The target is a bacterial host attachment protein, possibly a single domain of it.

Target sequence: MKKEVGLWIDHRKAVIVTIEDEIEVTLEIRSNVEKHARFSSGAQSKDPNQPKGSTAEDMRDRQFGDHLDSFYDGIISMIRKADSIWIFGPGEAKGELEKRLKLAGLGERIVGIETVDKMTDRQIATKIRDRYLR

Starting nanobody, numbered sequentially: QVQLQESGGGSVQAGGSLTLSCAASGYNDVNLKMGWFRQAPGKENEGVAAISLFGTYTTYADSVKGRFTISRDNAKDTVYLRMNSLKPEDTAIYYCASIFLSLVNLGFEIYWGQGTQVTVSS

Folding the sequences together gives this model.
Amino acid sequence: MKKEVGLWIDHRKAVIVTIEDEIEVTLEIRSNVEKHARFSSGAQSKDPNQPKGSTAEDMRDRQFGDHLDSFYDGIISMIRKADSIWIFGPGEAKGELEKRLKLAGLGERIVGIETVDKMTDRQIATKIRDRYLR
Amino acid sequence: QVQLQESGGGSVQAGGSLTLSCAASGYNDVNLKMGWFRQAPGKENEGVAAISLFGTYTTYADSVKGRFTISRDNAKDTVYLRMNSLKPEDTAIYYCASIFLSLVNLGFEIYWGQGTQVTVSS
Repeated sequence: MKKEVGLWIDHRKAVIVTIEDEIEVTLEIRSNVEKHARFSSGAQSKDPNQPKGSTAEDMRDRQFGDHLDSFYDGIISMIRKADSIWIFGPGEAKGELEKRLKLAGLGERIVGIETVDKMTDRQIATKIRDRYLR
Repeated sequence: QVQLQESGGGSVQAGGSLTLSCAASGYNDVNLKMGWFRQAPGKENEGVAAISLFGTYTTYADSVKGRFTISRDNAKDTVYLRMNSLKPEDTAIYYCASIFLSLVNLGFEIYWGQGTQVTVSS
């Protein structure tokens, strides 16, 4: 039971195509973070009645959510059981993901890294099918 | 729902040590980056330390470098903050934070704990 993964990635999103037993699944992970923060009453005593998404909360979320490391770790958590991983994309994100995959002990699973321009989800899926299903 | 529960706060004399713990619970989510923030009376919220899912990347505020150590145990979904050489300036409410990947909508979400008090007396 061979699990094969290809993905297109930039700093805004990853489109992940998984093929297992000739069954194709496409997933999209975006790098933006949605806020679900809850605070005790003492935690928010600075500015009572501040509106949702206040400047102080936004700054704290940005400082903690340097989102690229969690974005890459989230992708790795989804693909770490794959037997082969093919990565493509237009910029630096593919190399950054490769480095994290190697640090996670998955470097030998990487079968290729390719620079490509922006692609539609359909183009991405076709490229991956052509490699893994012929 | 995702919940974060801090523990290990308390009072200690300057030069002492404390270890904070934060346990994450939830289903259909992947617990990714975890970290600690603090807020002292009359001061802005400040990031203290953070650790990536696999523990390979850590960050620290300059004010705590060399004194505080962040670590995690993924089998328990728990992050730790070992605080050594504590100073009165470290007195604050300490909040755990985590970024989760929701397996339902494949979105990243930040959650915060209720906070635990650390008091360092002279």

All structures and binding outcomes here are computational predictions, and none has been measured experimentally.

## Round 1: Positions 33 and 53

The first changes to the binder are Lys33Asn and Leu53Ile. Lys33, in CDR1, touches target Phe64 and forms a salt bridge with Asp69, while Leu53, in CDR2, contacts target Asp73. Predicted affinity is far lower, and no reliable complex emerges. Shortening the lysine or branching residue 53 near its backbone could be responsible.

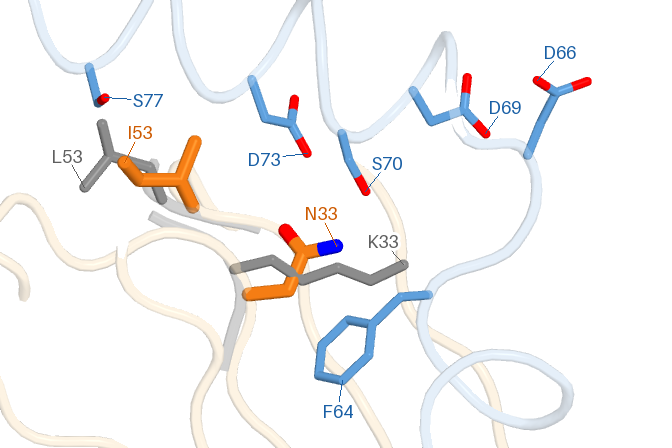
Lys33Asn and Leu53Ile near target Phe64, Asp69 and Asp73, with old side chains gray, new ones orange and target residues blue. Only one of the repeated predictions is pictured each time, with dashes for its possible hydrogen bonds; only those that persist from model to model count as bonds in the text.

## Round 2: CDR2 and position 111

Leu53Ile returns with Phe54Tyr, Tyr57Leu and Tyr111Phe. Phe54 lies against target Asp73, Ile76 and Ala104, Tyr57 against Arg100 and Leu103, and Tyr111 against His36. The variant is a much poorer predicted binder, without a dependable placement. Leu53Ile, common to both rounds, is a suspect but is never tested alone.

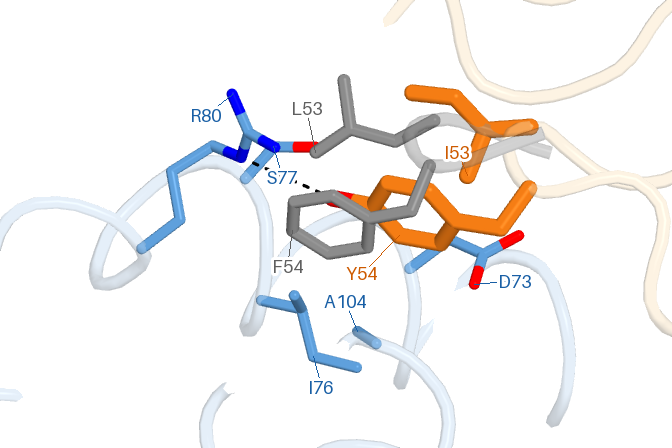
Phe54Tyr and Leu53Ile beside target Asp73, Ile76 and Ala104.

## Round 3: Hydrophobic loop residues

Leu53Lys accompanies Leu101Thr, Leu106Glu and Phe108Arg in CDR3. Leu101 touches target Gly74 and Met78, Leu106 touches Leu27, and Phe108 nestles among residues including Ile29, Ser70 and Phe71. The set is predicted to be severely damaging. The model cannot position it confidently, plausibly because polar and charged groups are costly to bury against this largely nonpolar patch.

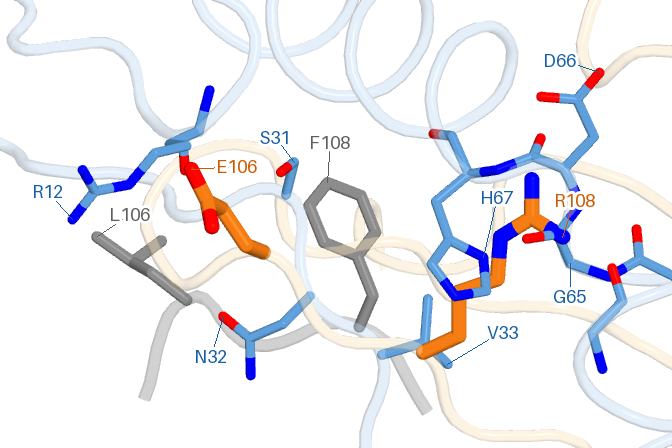
Phe108Arg and Leu106Glu overlaid on the parent's pose, with target Asn32, Val33 and Phe64.

## Round 4: Two CDR3 isoleucines

Ile99Asn and Ile110Gln introduce amides. Ile99 contacts target Phe64 and Ser70; Ile110 contacts Val33 and Asp61 and pairs its backbone with Glu34 and His36. By the model, this variant is far less likely to bind, and its orientation is unresolved. Lost hydrophobic cover for target Phe64 is one possible cause.

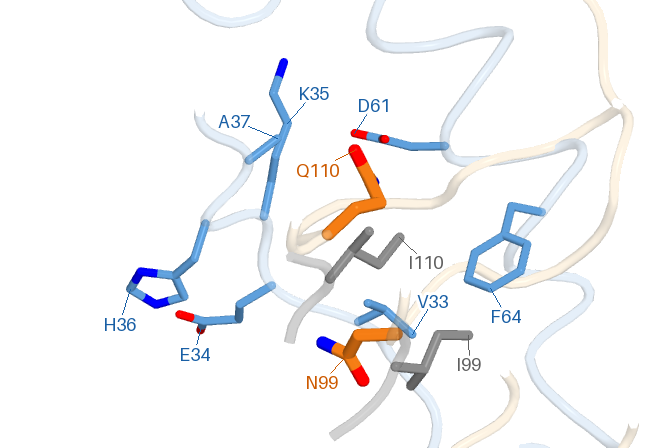
Ile110Gln and Ile99Asn superimposed on the parent's pose, near target Val33, Asp61 and Phe64.

## Round 5: Position 110

Ile110Asn alone replaces the isoleucine beside target Val33 and Asp61. Predicted affinity is higher, and this variant becomes the parent sequence. The binder shifts: Asn110 meets target Phe39 and Met59, framework Phe37 trades target Arg60 for Asp58 and Met59, and Lys33 gains a hydrogen bond to the target's Asp66 backbone. The benefit may come from this reseating more than from the amide itself.

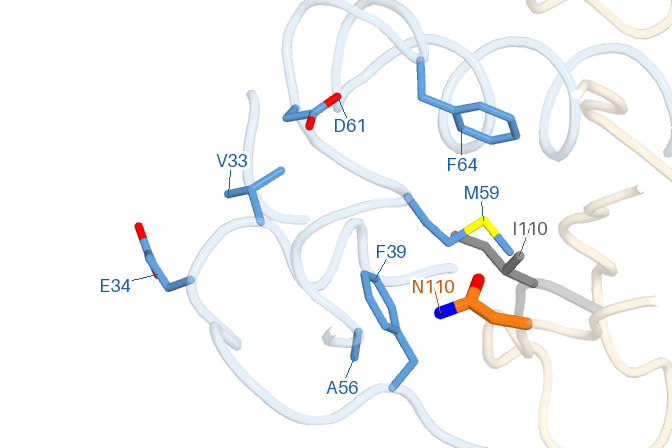
Ile110Asn with target Val33, Phe39, Met59 and Asp61.

## Round 6: The interface margin

Ser52Gly, Ser98His, Glu109Leu and Tyr111Met alter peripheral residues. Ser52 grazes target Asp73, Ser98 and Tyr111 brush Met59, and Glu109 has no persistent partner. The result is a far poorer predicted binder with no credible docking. Such faint contacts do not explain the loss; altered loop shape might.

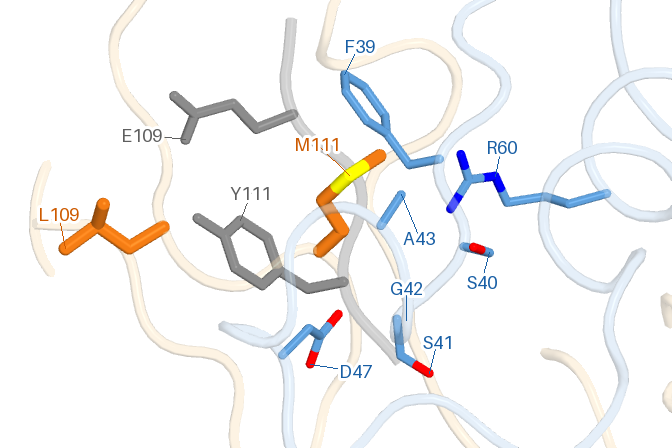
Tyr111Met and Glu109Leu near target Phe39, Ser40 and Asp47.

## Round 7: All three loops

Leu32His and Leu53Gln join Glu109Gly and Tyr111His. Leu32 covers target Ser70, Asp73 and Gly74, Leu53 also meets Asp73, and the other two make little contact. Predicted affinity falls sharply, leaving no trustworthy complex. The leucines may shield this target helix better than polar replacements can.

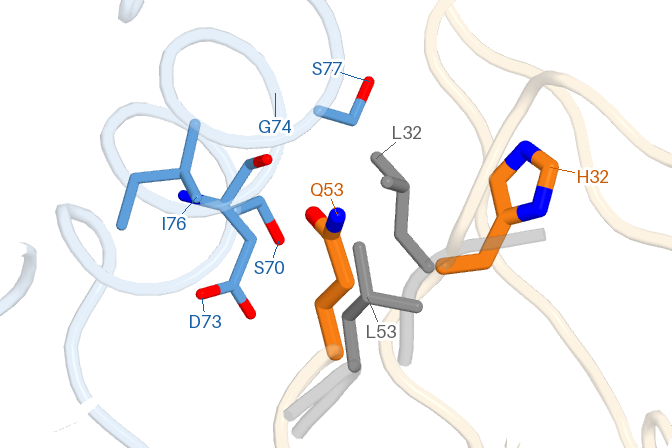
Leu53Gln and Leu32His against target Ser70, Asp73 and Gly74.

## Round 8: Charge in CDR3

Next come Leu53Met, Leu106Glu, Glu109Asp and Tyr111Arg. Of the residues replaced, Leu53 touches target Asp73 and Leu106 now rests on Leu27 and Ile29. The model rates binding much less likely and settles on no arrangement. A carboxylate probably suits those aliphatic target residues poorly, although the other changes may contribute.

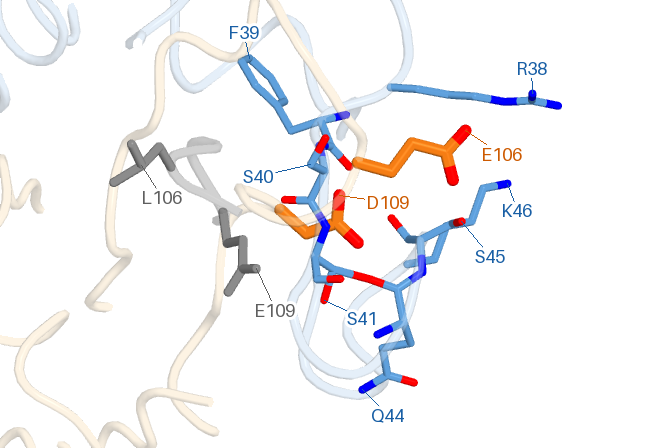
Leu106Glu and Glu109Asp mapped onto the parent's pose, with target Arg38, Phe39 and Lys46.

## Round 9: Positions 52, 99, 109 and 110

This round combines Ser52Lys, Ile99Trp, Glu109Thr and Asn110Val. Ile99 sits on target Phe64 and Asn110 on Phe39 and Met59, while the others are marginal. Together they are predicted to be highly damaging, and the binding mode is uncertain. Tryptophan may crowd Phe64, and valine may undo the seating obtained with asparagine.

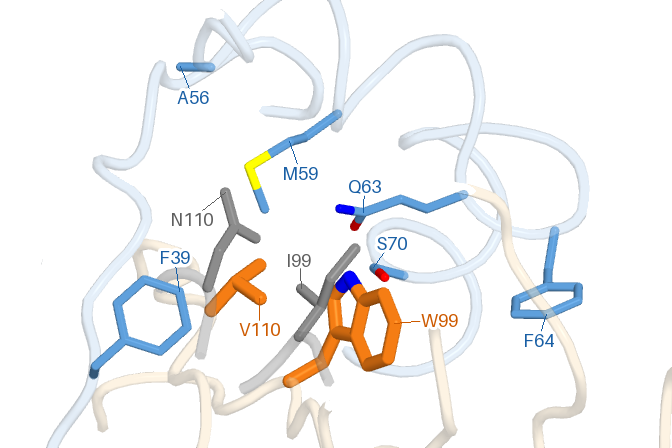
Asn110Val and Ile99Trp near target Phe39, Met59 and Phe64.

## Round 10: Positions 30, 53, 54 and 106

Val30Ile, Leu53Arg, Phe54Tyr and Leu106Asp are made together. Val30 skims target Ser77, Leu53 meets Asp73, Phe54 touches Ile76 and Ala104, and Leu106 covers Leu27 and Ile29. Predicted affinity is far lower, with no convincing pose. An acid at 106 again accompanies a loss, but always alongside a change at 53, so their effects remain entangled.

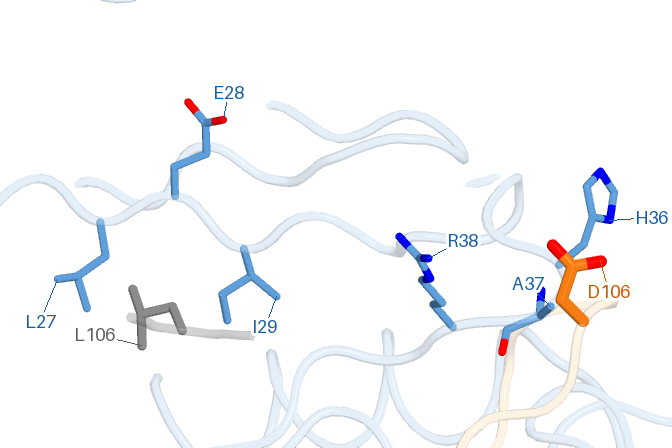
Leu106Asp laid over the parent's pose, near target Leu27, Glu28 and Ile29.

## Round 11: Positions 56 and 106

Thr56Ile changes a CDR2 residue touching target Leu103, and Leu106Tyr replaces the leucine on target Leu27 and Ile29. The pair gives a better predicted binder and is carried forward. Ile56 retains its partner, Tyr106 spans target Leu27 and Met78, and the binder's own Leu103 also reaches Met78. Both changes plausibly extend nonpolar burial, though neither is isolated.

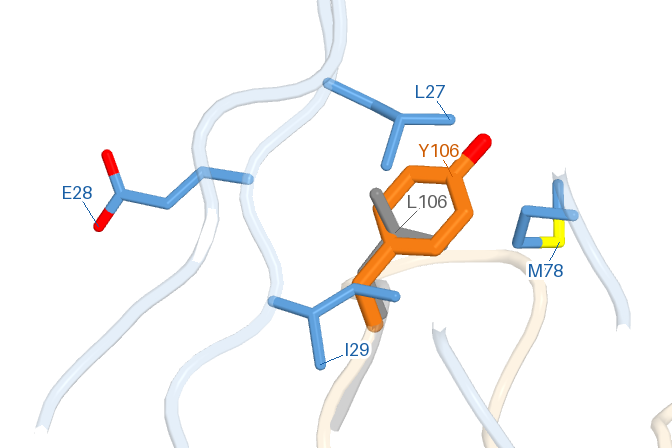
Leu106Tyr beside target Leu27, Ile29 and Met78.

## Round 12: Aromatic exchanges

Leu32Phe, Thr59Gln, Tyr106Phe and Phe108Tyr follow. Leu32 lies on the target helix around Asp73, Thr59 on Gly65, Tyr106 on Leu27 and Met78, and Phe108 on Ile29, Ser70 and Phe71. This is a much poorer predicted binder that the model cannot place reliably. Added bulk at 32 or 108 may not fit.

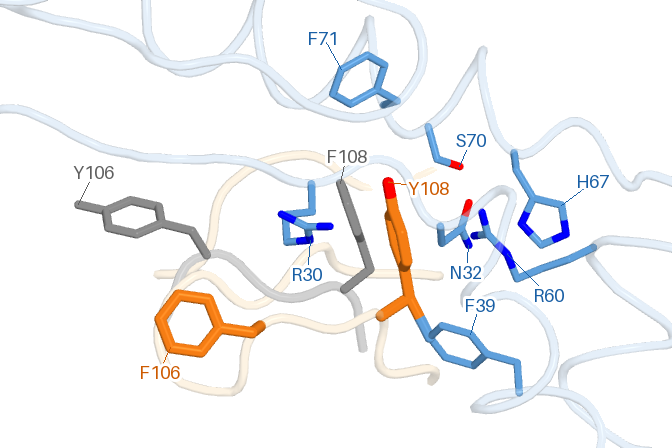
Phe108Tyr and Tyr106Phe with target Arg30, Ser70 and Phe71.

## Round 13: Positions 33, 57, 108 and 110

The changes are Lys33Thr, Tyr57Thr, Phe108Leu and Asn110Asp. Lys33 engages target Phe64, Asp66 and Asp69, Tyr57 touches Arg100, Phe108 meets Ile29, Ser70 and Phe71, and Asn110 contacts Met59. Modelled affinity drops steeply, and no clear interface remains. Removing a positive charge and adding a negative one may be unfavorable near the target's aspartates.

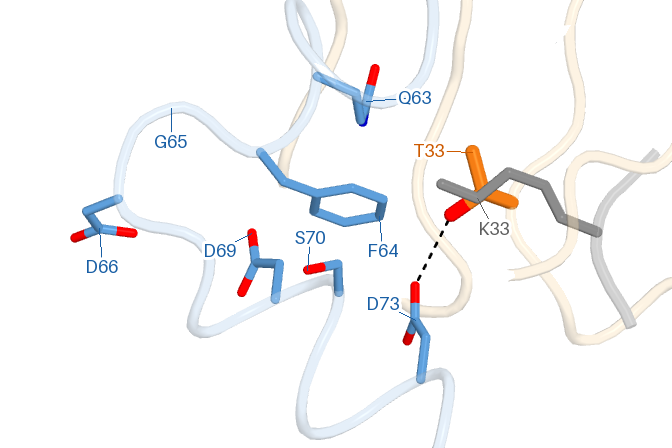
Lys33Thr near target Phe64, Asp66 and Asp69.

## Round 14: Positions 57 and 108

Tyr57Gly and Phe108Leu remove the rings touching target Arg100 and Phe71, respectively. They are predicted to be tolerated, with affinity about unchanged, and the parent sequence is kept. Gly57 makes no lasting contact, but Ile56 reaches target Arg100, Phe54 gains Ser77 and Arg80, and Leu108 still touches Ser70 and Phe71. These gains may offset losses that include Lys33's salt bridge, and neither ring appears essential.

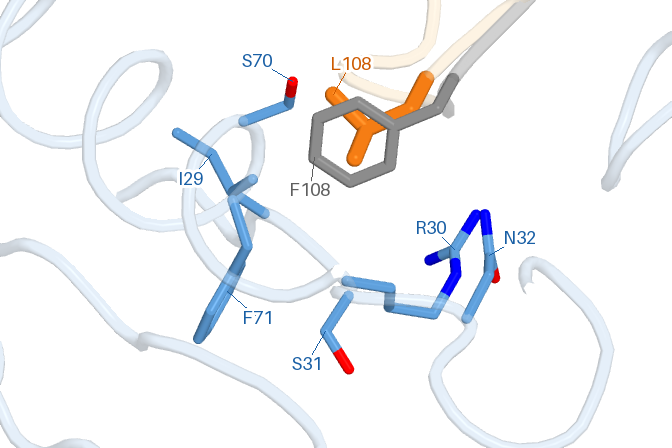
Phe108Leu beside target Ile29, Ser70 and Phe71.

## Round 15: Prolines in CDR1 and CDR2

Lys33Pro and Leu53Pro come with Leu101Phe and Asn110Asp. The outgoing residues contact target Phe64, Asp73, Met78 and Met59, respectively. Binding is far less likely by the model, which finds no consistent pose. Proline restricts the backbone and lacks an amide hydrogen, so loop distortion is a reasonable suspicion.

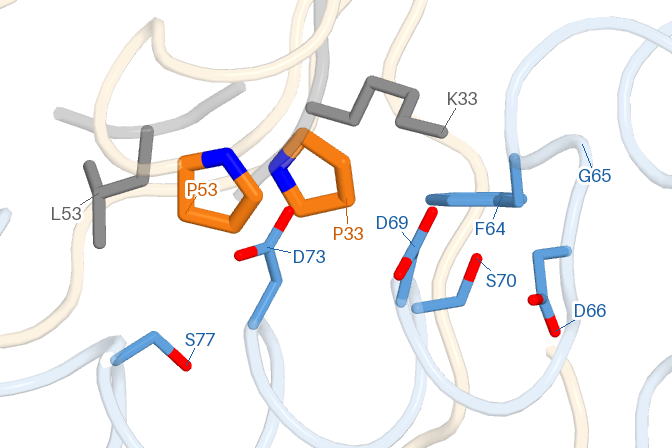
Lys33Pro and Leu53Pro near target Phe64, Asp69 and Asp73.

## Round 16: Positions 50 and 57

Ala50Trp enlarges a residue facing target Phe64, while Tyr57Gln replaces the ring against target Arg100. Predicted affinity is lower. Trp50 contacts target Met59 and Phe64, and Gln57 hydrogen-bonds to Arg100, but Lys33 loses its packing against Phe64 and Asp69. Since Tyr57 seems dispensable, crowding by tryptophan is the likelier cause.

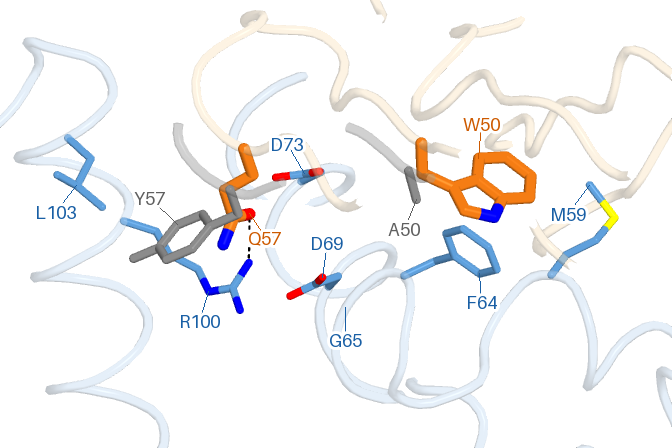
Tyr57Gln and Ala50Trp with target Met59, Phe64 and Arg100.

## Round 17: Positions 57, 100, 107 and 108

Tyr57Gly and Phe108Leu, at the contacts with target Arg100 and Phe71, return with Phe100Met and Gly107Leu, at positions lacking stable partners. The combination is predicted to be advantageous and becomes the parent sequence. Leu107 reaches target Arg30, Leu108's backbone hydrogen-bonds to Asn32, and Met100 stays unengaged. Comparison with round 14 points to the two added changes, perhaps chiefly Leu107 through its new contact.

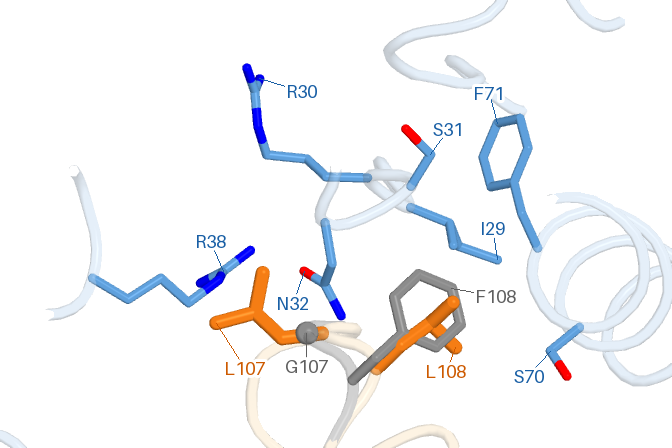
Phe108Leu and Gly107Leu near target Arg30, Asn32 and Phe71.

## Round 18: Positions 33, 107, 108 and 111

Lys33Arg, Leu107Val, Leu108Ile and Tyr111Ser alter residues touching target Phe64, Arg30, Phe71 and, faintly, Asp47, respectively. Predicted affinity is much lower. The binder moves, and although Arg33 preserves the lysine's contacts, Val107 loses Arg30 and Ile108 only grazes the target. Beta-branched side chains may lack the reach or backbone geometry this turn needs.

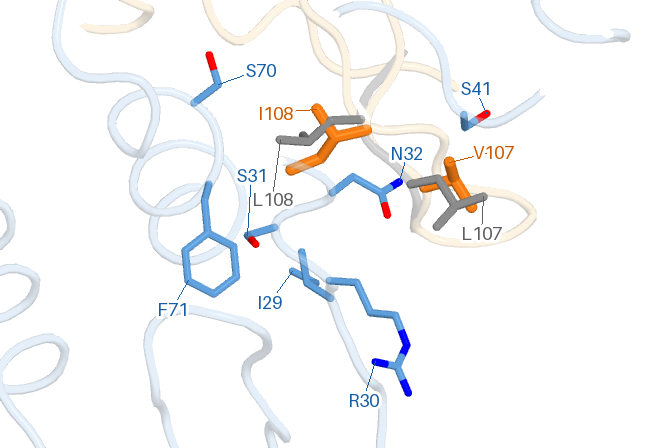
Leu108Ile and Leu107Val near target Arg30, Ser70 and Phe71.

## What the predictions favor

The best design, from round 17, carries Thr56Ile, Tyr57Gly, Phe100Met, Leu106Tyr, Gly107Leu, Phe108Leu and Ile110Asn. It is a far better predicted binder than the starting nanobody, with a confidently modelled interface.

Final sequence: QVQLQESGGGSVQAGGSLTLSCAASGYNDVNLKMGWFRQAPGKENEGVAAISLFGIGTTYADSVKGRFTISRDNAKDTVYLRMNSLKPEDTAIYYCASIMLSLVNYLLENYWGQGTQVTVSS

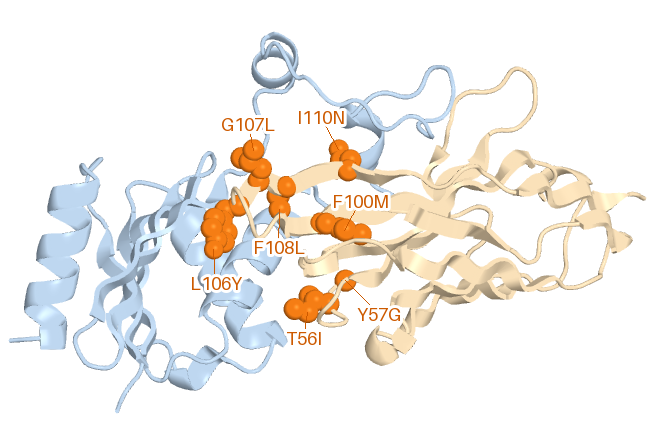
The final complex, with the target pale blue, the binder pale orange and side chains differing from the start as orange spheres.

The predictions favor broad hydrophobic coverage. Binder Phe37, Ala50, Ala97, Ile99 and Lys33 surround target Phe64, with Asn110 and framework Trp112 at neighboring Met59. Leu32, Phe54 and Leu108 cover the target helix from Ser70 to Arg80, while Leu101, Leu103 and Tyr106 gather around its Met78. Ile56 and Leu107 extend the edges to target Leu103 and Arg30.

Position 50 appears to need a small side chain, 106 a large uncharged one, 107 and 108 leucine, and 110 asparagine, the only replacement there tested alone. The ring at 57 and the salt bridge to target Asp69 seem expendable. The model disfavors acids at 106, polar replacements in the hydrophobic contacts around target Phe71 and Met78, and substitutions of binder Lys33 or Leu53, although these cautions all rest on combined changes.